# Side-chain swaps in a minibinder for a DUF7079 protein

The target is a DUF7079 domain-containing protein from Xanthomonadales.

Target sequence: MRPPSEDIDDRAPVWDWMQQVWMDTDPAILLPAIARACAESKYTLDELEAIFWNEVRPAVSFNLGLSPVPEWAGFDIAWLKARVLRTSRFGKPLPRRWLHPYASGWWTTLRAAIVRCRDACDAR

Starting binder: SEEEETKAFQRFLVTEMIEFVEEKLANNKRADDVDKKFLRKMLKDLRKIKKNADKLSEDEFYDAIEKIFKKTAKHRPKRKERLAQ

Modelled complex:
Amino acid sequence: MRPPSEDIDDRAPVWDWMQQVWMDTDPAILLPAIARACAESKYTLDELEAIFWNEVRPAVSFNLGLSPVPEWAGFDIAWLKARVLRTSRFGKPLPRRWLHPYASGWWTTLRAAIVRCRDACDAR
Amino acid sequence: SEEEETKAFQRFLVTEMIEFVEEKLANNKRADDVDKKFLRKMLKDLRKIKKNADKLSEDEFYDAIEKIFKKTAKHRPKRKERLAQ
């Protein structure tokens, strides 16, 4: 998979929708839209998993850890792009134990939804 | 070195957290006085972690941040209960 800095136009819609997992709107409400955006992307499931864990999670996961008021609906896409690029340049990802069961549970749910979206498209 | 890269990333991370909390403290229209007091305490805790970052092991650094996340997780349901009364 290309580095995120060389793939921004295709990557940005995926970042923009995946960030919602860590925002204050219940991700279950947005799951069909998040899954559709991922399913419509050029990325394989393995690539989408890497984007989720290595690009989006490091950029935005502290929103849940640092906001006592659940009101944040998402970062602006220009800010998000810049932040993903800043955090992805480091060779040290966030420790997986930080909110790991939360993120792992949502990735499992999202992966299944992406597969369903793609299978429905293939059945046509 | 690997240790220097680790410390640089940790300082970057806690600096980004401090800026996030400062933004929430200044601009969060829904934060009441209890929420603002919580944010001010969090900010003090993050600044202490940043000041001591060179003295903390990697595990100690992330454990200190995790304690802050746990306090936030406890604050959210208590806030919901407080506002429902």
């Amino acid at each position: 998979m290309r580095p995120p800095s060389e793939d921004i136009d295709d990557r940005a819609p995926v970042w923009d929708w995946m960030q919602q997992v860590w925002m204050d709107t219940d991700p279950a409400i947005l799951l069909p839209a998040i899954a559709r955006a991922c399913a419509e992307s050029k990325y394989t499931l393995d690539e989408l998993e890497a984007i989720f864990w290595n690009e989006v999670r490091p950029a935005v996961s502290f929103n849940l850890g640092l906001s006592p008021v659940p009101e944040w609906a998402g970062f602006d896409i220009a800010w998000l792009k810049a932040r993903v690029l800043r955090t992805s340049r480091f060779g040290k990802p966030l420790p997986r134990r930080w909110l790991h069961p939360y993120a792992s549970g949502w990735w499992t749910t999202l992966r299944a939804a992406i597969v369903r979206c793609r299978d429905a498209c293939d059945a046509r | 070195s690997e240790e220097e890269e680790t410390k640089a990333f940790q300082r970057f991370l806690v600096t980004e957290m401090i800026e996030f909390v400062e933004e929430k403290l200044a601009n969060n229209k829904r934060a009441d006085d209890v929420d603002k007091k919580f944010l001010r305490k969090m900010l003090k805790d993050l600044r202490k972690i940043k000041k001591n970052a060179d003295k903390l092991s990697e595990d100690e650094f992330y454990d200190a941040i995790e304690k802050i996340f746990k306090k936030t997780a406890k604050h959210r349901p208590k806030r919901k209960e407080r506002l429902a009364q």

Every structure and binding effect described here comes from computation, not measurement.

## Helices 1 and 3 of the binder

Round 1: What does T6V+F69Y do to the starting binder?

Prediction: The pair is a predicted loss, so the start remains the running best. The binder's Thr6, in helix 1, only grazes the target's Lys92, while Phe69, in helix 3, rests against the target's Gly65, Leu66 and Trp98. Tyrosine's hydroxyl may suit that nonpolar patch poorly, but the variant has no reliable placement, and neither swap can be singled out.

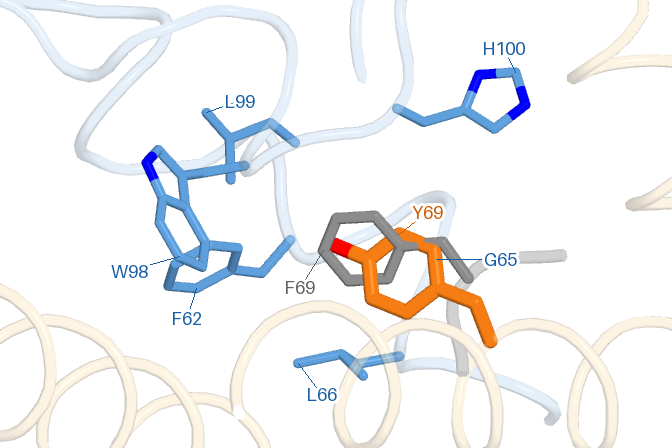
F69Y near the target's Gly65, Leu66 and Trp98, with the old side chain gray, the new one orange and target residues blue. In every panel, a dashed line is a polar contact in that particular model; the description keeps to bonds found in a majority of the models.

Round 2: How does L13V+E16L fare in helix 1?

Prediction: Predicted binding is about level, and neither swap is kept. Val13 still meets the target's Trp98 but trades Leu94 for Phe62. Leu16 gives up glutamate's salt bridges to the target's Arg83 and Arg86, instead lying against Arg83 and Thr87 and making a backbone hydrogen bond to Arg83. The binder's Glu19 now pairs with Arg83, which may compensate.

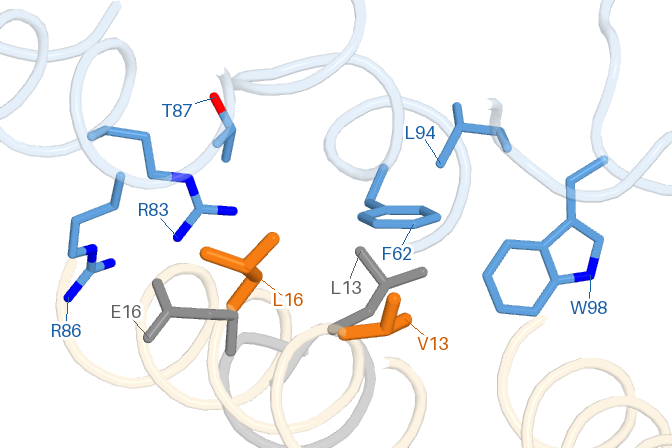
L13V+E16L with the target's Phe62, Arg83, Arg86, Thr87, Leu94 and Trp98.

Round 3: What happens with F69L alone?

Prediction: The variant is a poorer predicted binder and is dropped. The ring that lay against the target's Gly65, Leu66 and Trp98 becomes a smaller, branched side chain, and no trustworthy pose emerges. Leucine is also hydrophobic, so that property alone seems insufficient here.

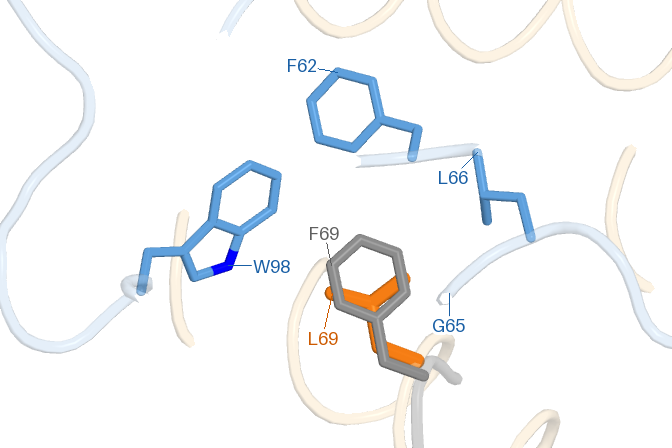
F69L beside the target's Phe62, Gly65, Leu66 and Trp98.

Round 4: What comes of M42E+F69E?

Prediction: There is no clear predicted change, and the start stays in place. Glu42, in helix 2, touches the target's Leu66 as methionine did, and Glu69 keeps Gly65 and Leu66 but loses Trp98. The binder's Lys24 gains a hydrogen bond to the backbone of the target's Ser67, which might offset some lost packing. The contacts do not really explain why charges are tolerated here when leucine was not.

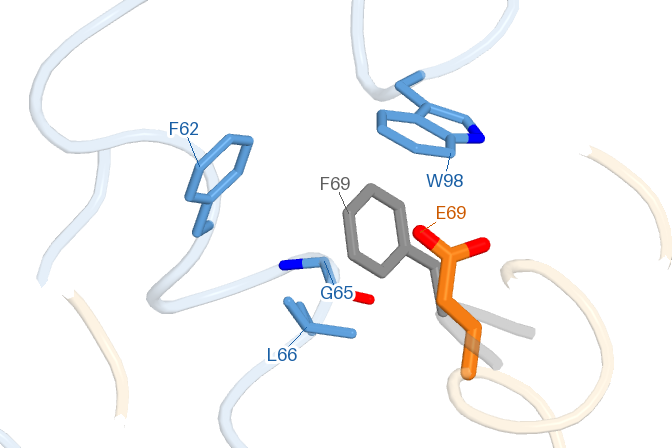
F69E among the target's Phe62, Gly65, Leu66 and Trp98.

Round 5: Does E2Q+E66D make a difference?

Prediction: The result is a predicted tie, so neither swap carries forward. The binder's position 2 has no lasting target contact with either residue. In helix 3, Glu66 only skims the target's Arg97 and Trp98, whereas the shorter Asp66 forms a salt bridge with Arg97 and a hydrogen bond to Trp98. Such bonds may earn little when water competes for the same groups.

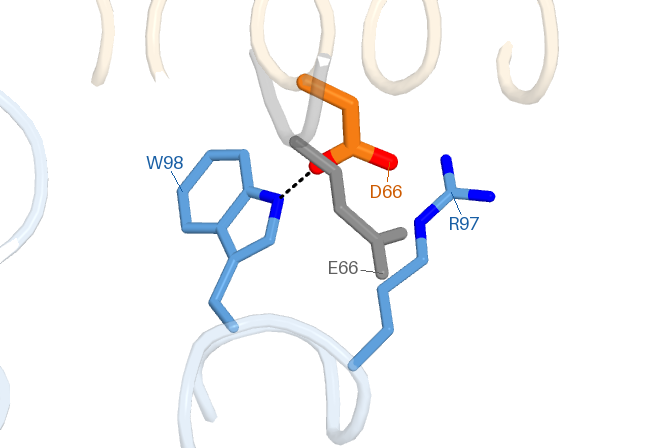
E66D next to the target's Arg97 and Trp98.

## Around the target's Phe62 and Leu66, and the Lys92 loop

Round 6: What is the effect of M17A+D45A?

Prediction: This is a better predicted binder, and it becomes the running best. Met17, in helix 1, presses on the target's Phe62, Leu66 and Trp98, while Ala17 just brushes the first two. Position 45, in helix 2, has no steady target contact before or after. The binder shifts, bringing its Phe9 onto the target's Leu94 and its Lys24 into a salt bridge with the target's Glu71. Less bulk may let it settle differently, though alanine's preference for helices could help at either position.

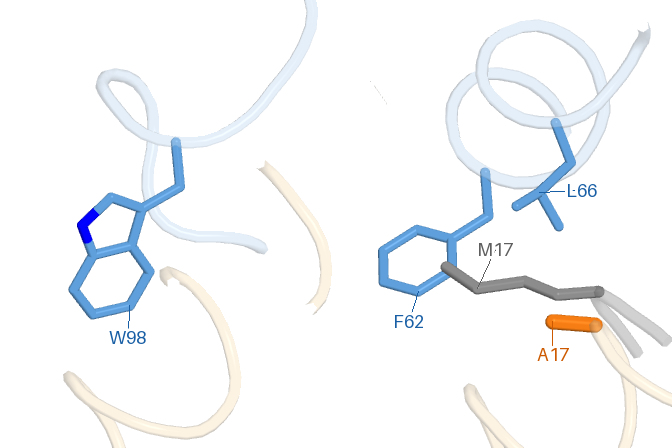
M17A facing the target's Phe62, Leu66 and Trp98.

Round 7: Where does F9W+D35S lead?

Prediction: It brings a predicted loss and is set aside. The binder's Trp9 meets the same target residues as phenylalanine, Phe90, Lys92 and Leu94, so the larger ring finds no new partner. Ser35, in helix 2, loses aspartate's faint contact with the target's Val69. The binder's Thr6 also loses a hydrogen bond to Lys92, but either swap could be responsible for the outcome.

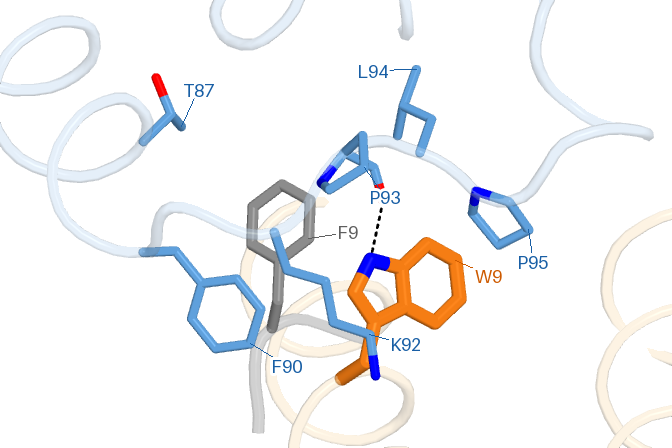
F9W against the target's Phe90, Lys92 and Leu94.

Round 8: How does A17I+L46Y compare with the running best?

Prediction: The variant is a poorer predicted binder, so both swaps are discarded. Ile17 rests on the target's Leu66, which alanine hardly reached, and Tyr46, in helix 2, grazes that residue just as leucine did. The pose moves, and the binder's Arg79 loses a salt bridge to the target's Asp24. As in round 6, the smaller residue at 17 belongs to the favored design, though Tyr46 clouds the comparison.

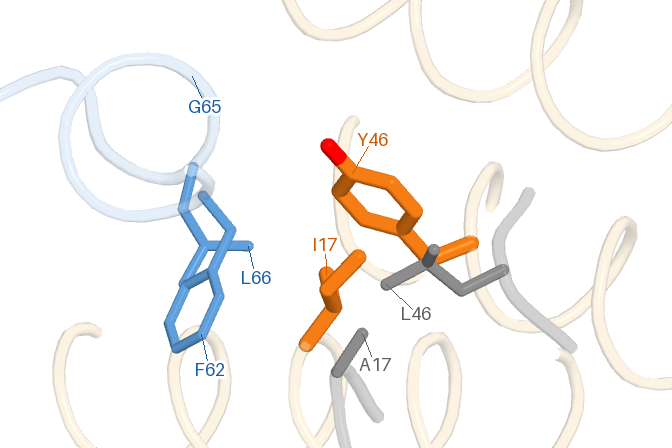
A17I+L46Y near the target's Phe62, Gly65 and Leu66.

## The target's Arg83 and Arg86

Round 9: What follows from E16D+E66P?

Prediction: A large predicted loss follows, and the running best stands. The binder's Glu16 pairs with the target's Arg83 and Arg86, and its Glu66 leans on the target's Trp98. The variant has no dependable pose. Aspartate keeps the charge but has less reach, while proline tends to disrupt a helix, so either could do the damage.

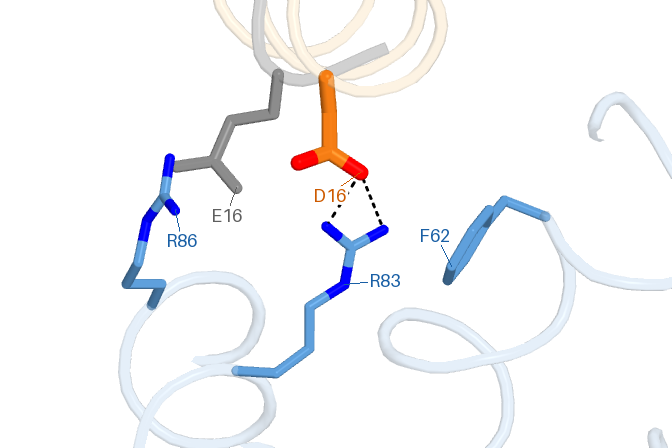
E16D with the target's Phe62, Arg83 and Arg86.

Round 10: And what of E16Q+E58F?

Prediction: This is a much poorer predicted binder and is not kept. Glutamine matches the length of Glu16 but cannot form its salt bridges with the target's arginines. Phe58 replaces a helix 3 glutamate that scarcely reaches the target's Pro95, and no reliable pose results. Lost charge is a plausible cause but not a complete one, since uncharged Leu16 was tolerated in round 2.

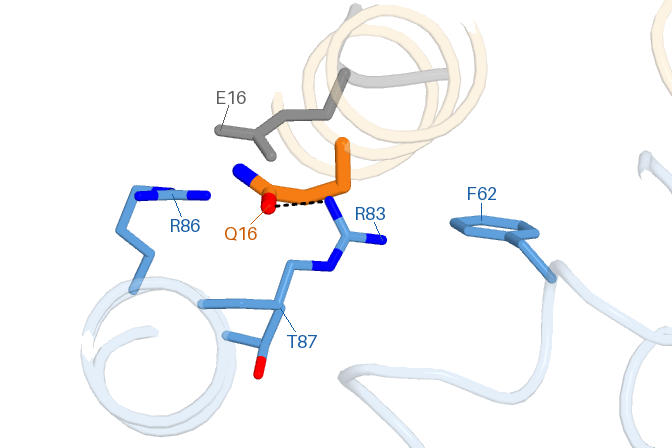
E16Q beside the target's Arg83, Arg86 and Thr87.

## The target's Phe90 and Lys92

Round 11: What does T6N do by itself?

Prediction: The swap is a predicted loss and is left behind. In the running best, the binder's Thr6 both lies against the target's Lys92 and hydrogen-bonds to it, but Asn6 makes only glancing contact. The pose shifts, and the binder's Lys24 parts from the target's Glu71. Threonine's particular shape and hydroxyl may help seat this end of helix 1.

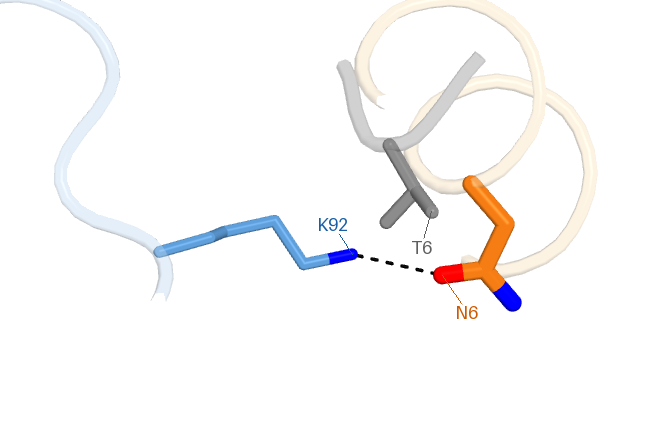
T6N next to the target's Lys92.

Round 12: How does the binder respond to F9Y+P77V?

Prediction: It shows a large predicted gain, and both swaps enter the running best. Tyr9 keeps a ring against the target's Phe90 and Lys92, gives up Leu94, and adds a hydrogen bond to the Lys92 backbone. A loop's free backbone groups are natural partners for a hydroxyl. Val77 has no steady target contact, nor did proline, but removing proline may steady helix 3. The pose shifts, bringing the binder's Ala17 and Phe20 onto the target's Phe62 and breaking salt bridges to the target's Asp24. The credit cannot be divided between the swaps.

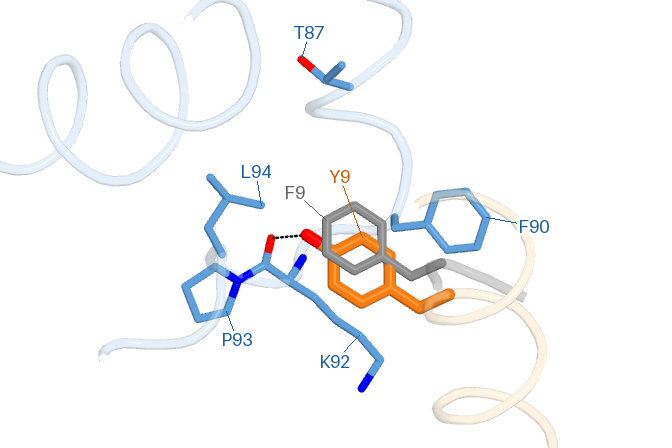
F9Y by the target's Phe90, Lys92, Pro93 and Leu94.

## The target's Leu64 to Pro70, and Trp98

Round 13: What does D35S+F38L do in helix 2?

Prediction: It yields a poorer predicted binder, and the running best is unchanged. Ser35 still touches the target's Pro68 as aspartate did, but Leu38 hardly reaches the proline that Phe38 rested on. The binder's Asn28, Arg30 and Arg76 also lose hydrogen bonds to the backbone of that target loop. Aromatic rings stack well on proline, which may favor Phe38, although D35S also featured in round 7's loss.

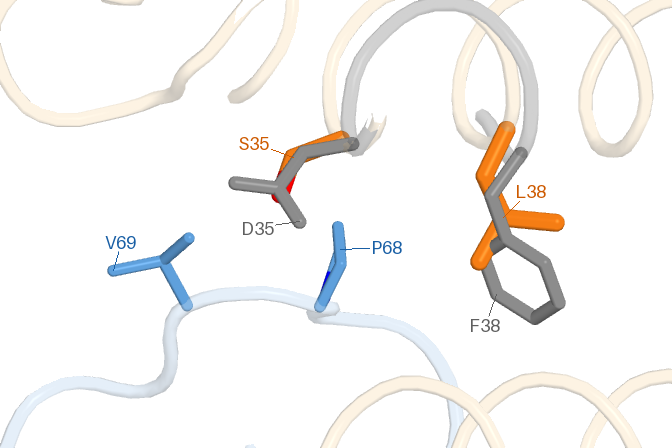
D35S+F38L at the target's Pro68 and Val69.

Round 14: How does F69S+R76W turn out in helix 3?

Prediction: The predicted loss is large, and neither swap survives. The binder's Phe69 now nestles among the target's Phe62, Gly65, Leu66, Trp98 and Leu99. Its Arg76 hydrogen-bonds to the backbone of the target's Leu64 and Ser67 and lies along Pro68 and Pro70. Serine offers little surface, and tryptophan lacks arginine's flexible reach, but with no credible pose these remain inferences.

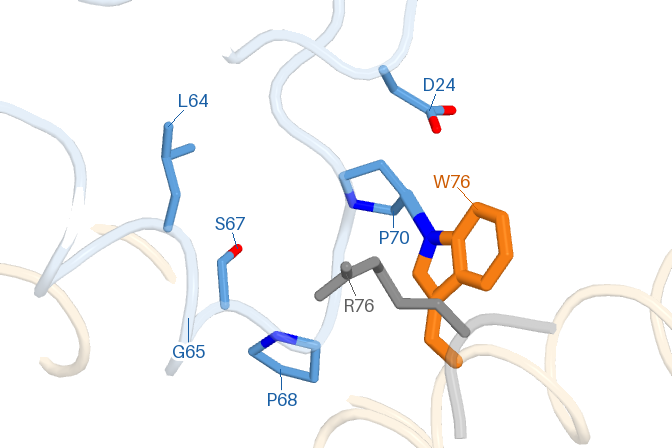
R76W near the target's Leu64, Ser67, Pro68 and Pro70.

Round 15: What results from Y9K+F69Y?

Prediction: The outcome is a predicted loss, so the binder keeps Tyr9 and Phe69. Lys9 still touches the target's Phe90 but leaves Lys92, hydrogen-bonding to the Pro93 backbone instead. Tyr69 retains the target's Gly65, Leu66 and Trp98 while losing Phe62 and Leu99. Both positions shed packing, and either could account for the result.

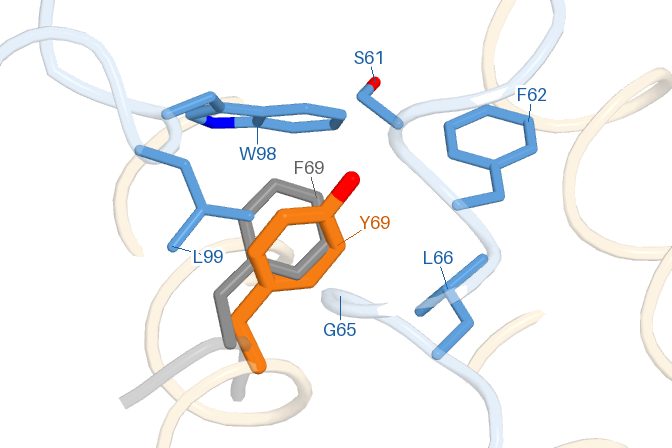
F69Y with the target's Phe62, Gly65, Leu66, Trp98 and Leu99.

Round 16: What happens with E16R+F69W?

Prediction: The variant is a far poorer predicted binder and is rejected. Arg16 puts a positive charge where glutamate paired with the target's Arg83 and Arg86, which probably causes repulsion. Trp69 may also crowd the patch around the target's Leu66 and Trp98. There is no convincing pose to test either idea.

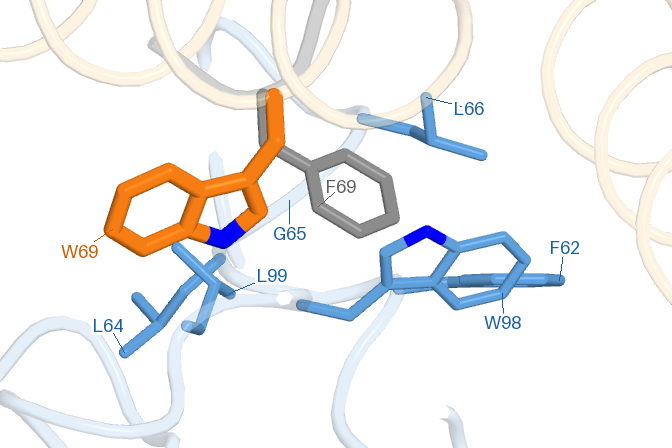
F69W, overlaid on the running best's pose, among the target's Phe62, Leu66, Trp98 and Leu99.

Round 17: What is the effect of Y62L in helix 3?

Prediction: This is a better predicted binder and takes over as the running best. Leu62 keeps tyrosine's packing against the target's Pro95, Arg97 and Trp98, though a backbone hydrogen bond to Trp98 disappears. The binder's Phe61 now reaches Trp98, and its Glu66 forms a salt bridge with Arg97. The smaller side chain may let its neighbors approach more closely.

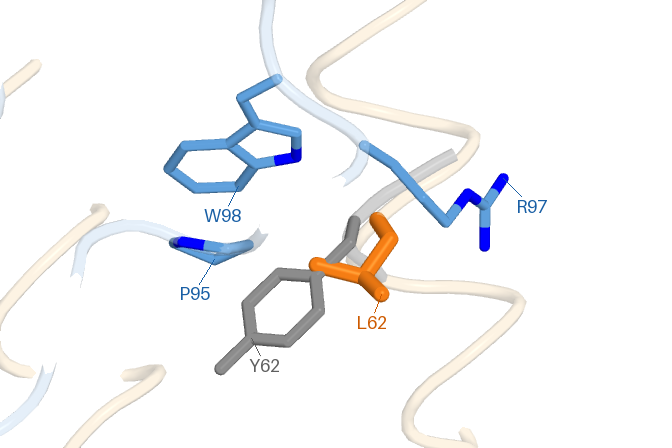
Y62L against the target's Pro95, Arg97 and Trp98.

## The whole interface

The best design overall carries F9Y+M17A+D45A+Y62L+P77V. It is a far better predicted binder than the start, with a confidently modelled interface.

Final binder: SEEEETKAYQRFLVTEAIEFVEEKLANNKRADDVDKKFLRKMLKALRKIKKNADKLSEDEFLDAIEKIFKKTAKHRVKRKERLAQ

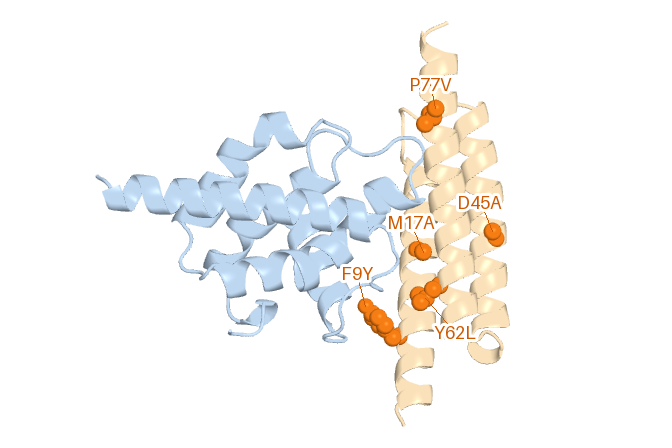
The final complex, with the target pale blue, the binder pale orange and the side chains that differ from the start as orange spheres.

What does this target want from a binder?

The predictions favor nonpolar side chains of the right size around the target's Phe62, Leu66 and Trp98. On the binder, that means phenylalanine at 20 and 69, leucine at 13 and 62, and probably a small residue at 17. No design with a replacement for Phe69 comes out ahead, although one with glutamate ties.

Around this patch, they favor polar groups that reach specific partners. The binder's Tyr9 and Thr6 suit the target's Lys92 region, and Glu16 and Glu19 meet its Arg83 and Arg86 pair. Acidic residues at 59, 63 and 66 face the target's Arg97. The binder's Phe38, Thr72 and Arg76 hold the stretch from the target's Leu64 to Pro70 through packing and backbone hydrogen bonds.

The predictions argue against leucine at 69 and asparagine at 6, each tested alone. From paired swaps, they more tentatively discourage proline in helix 3, extra bulk at 17, tryptophan at 9, 69 or 76, serine at 35, and aspartate, glutamine or arginine at 16. Throughout, they favor a good overall fit over simply adding contacts.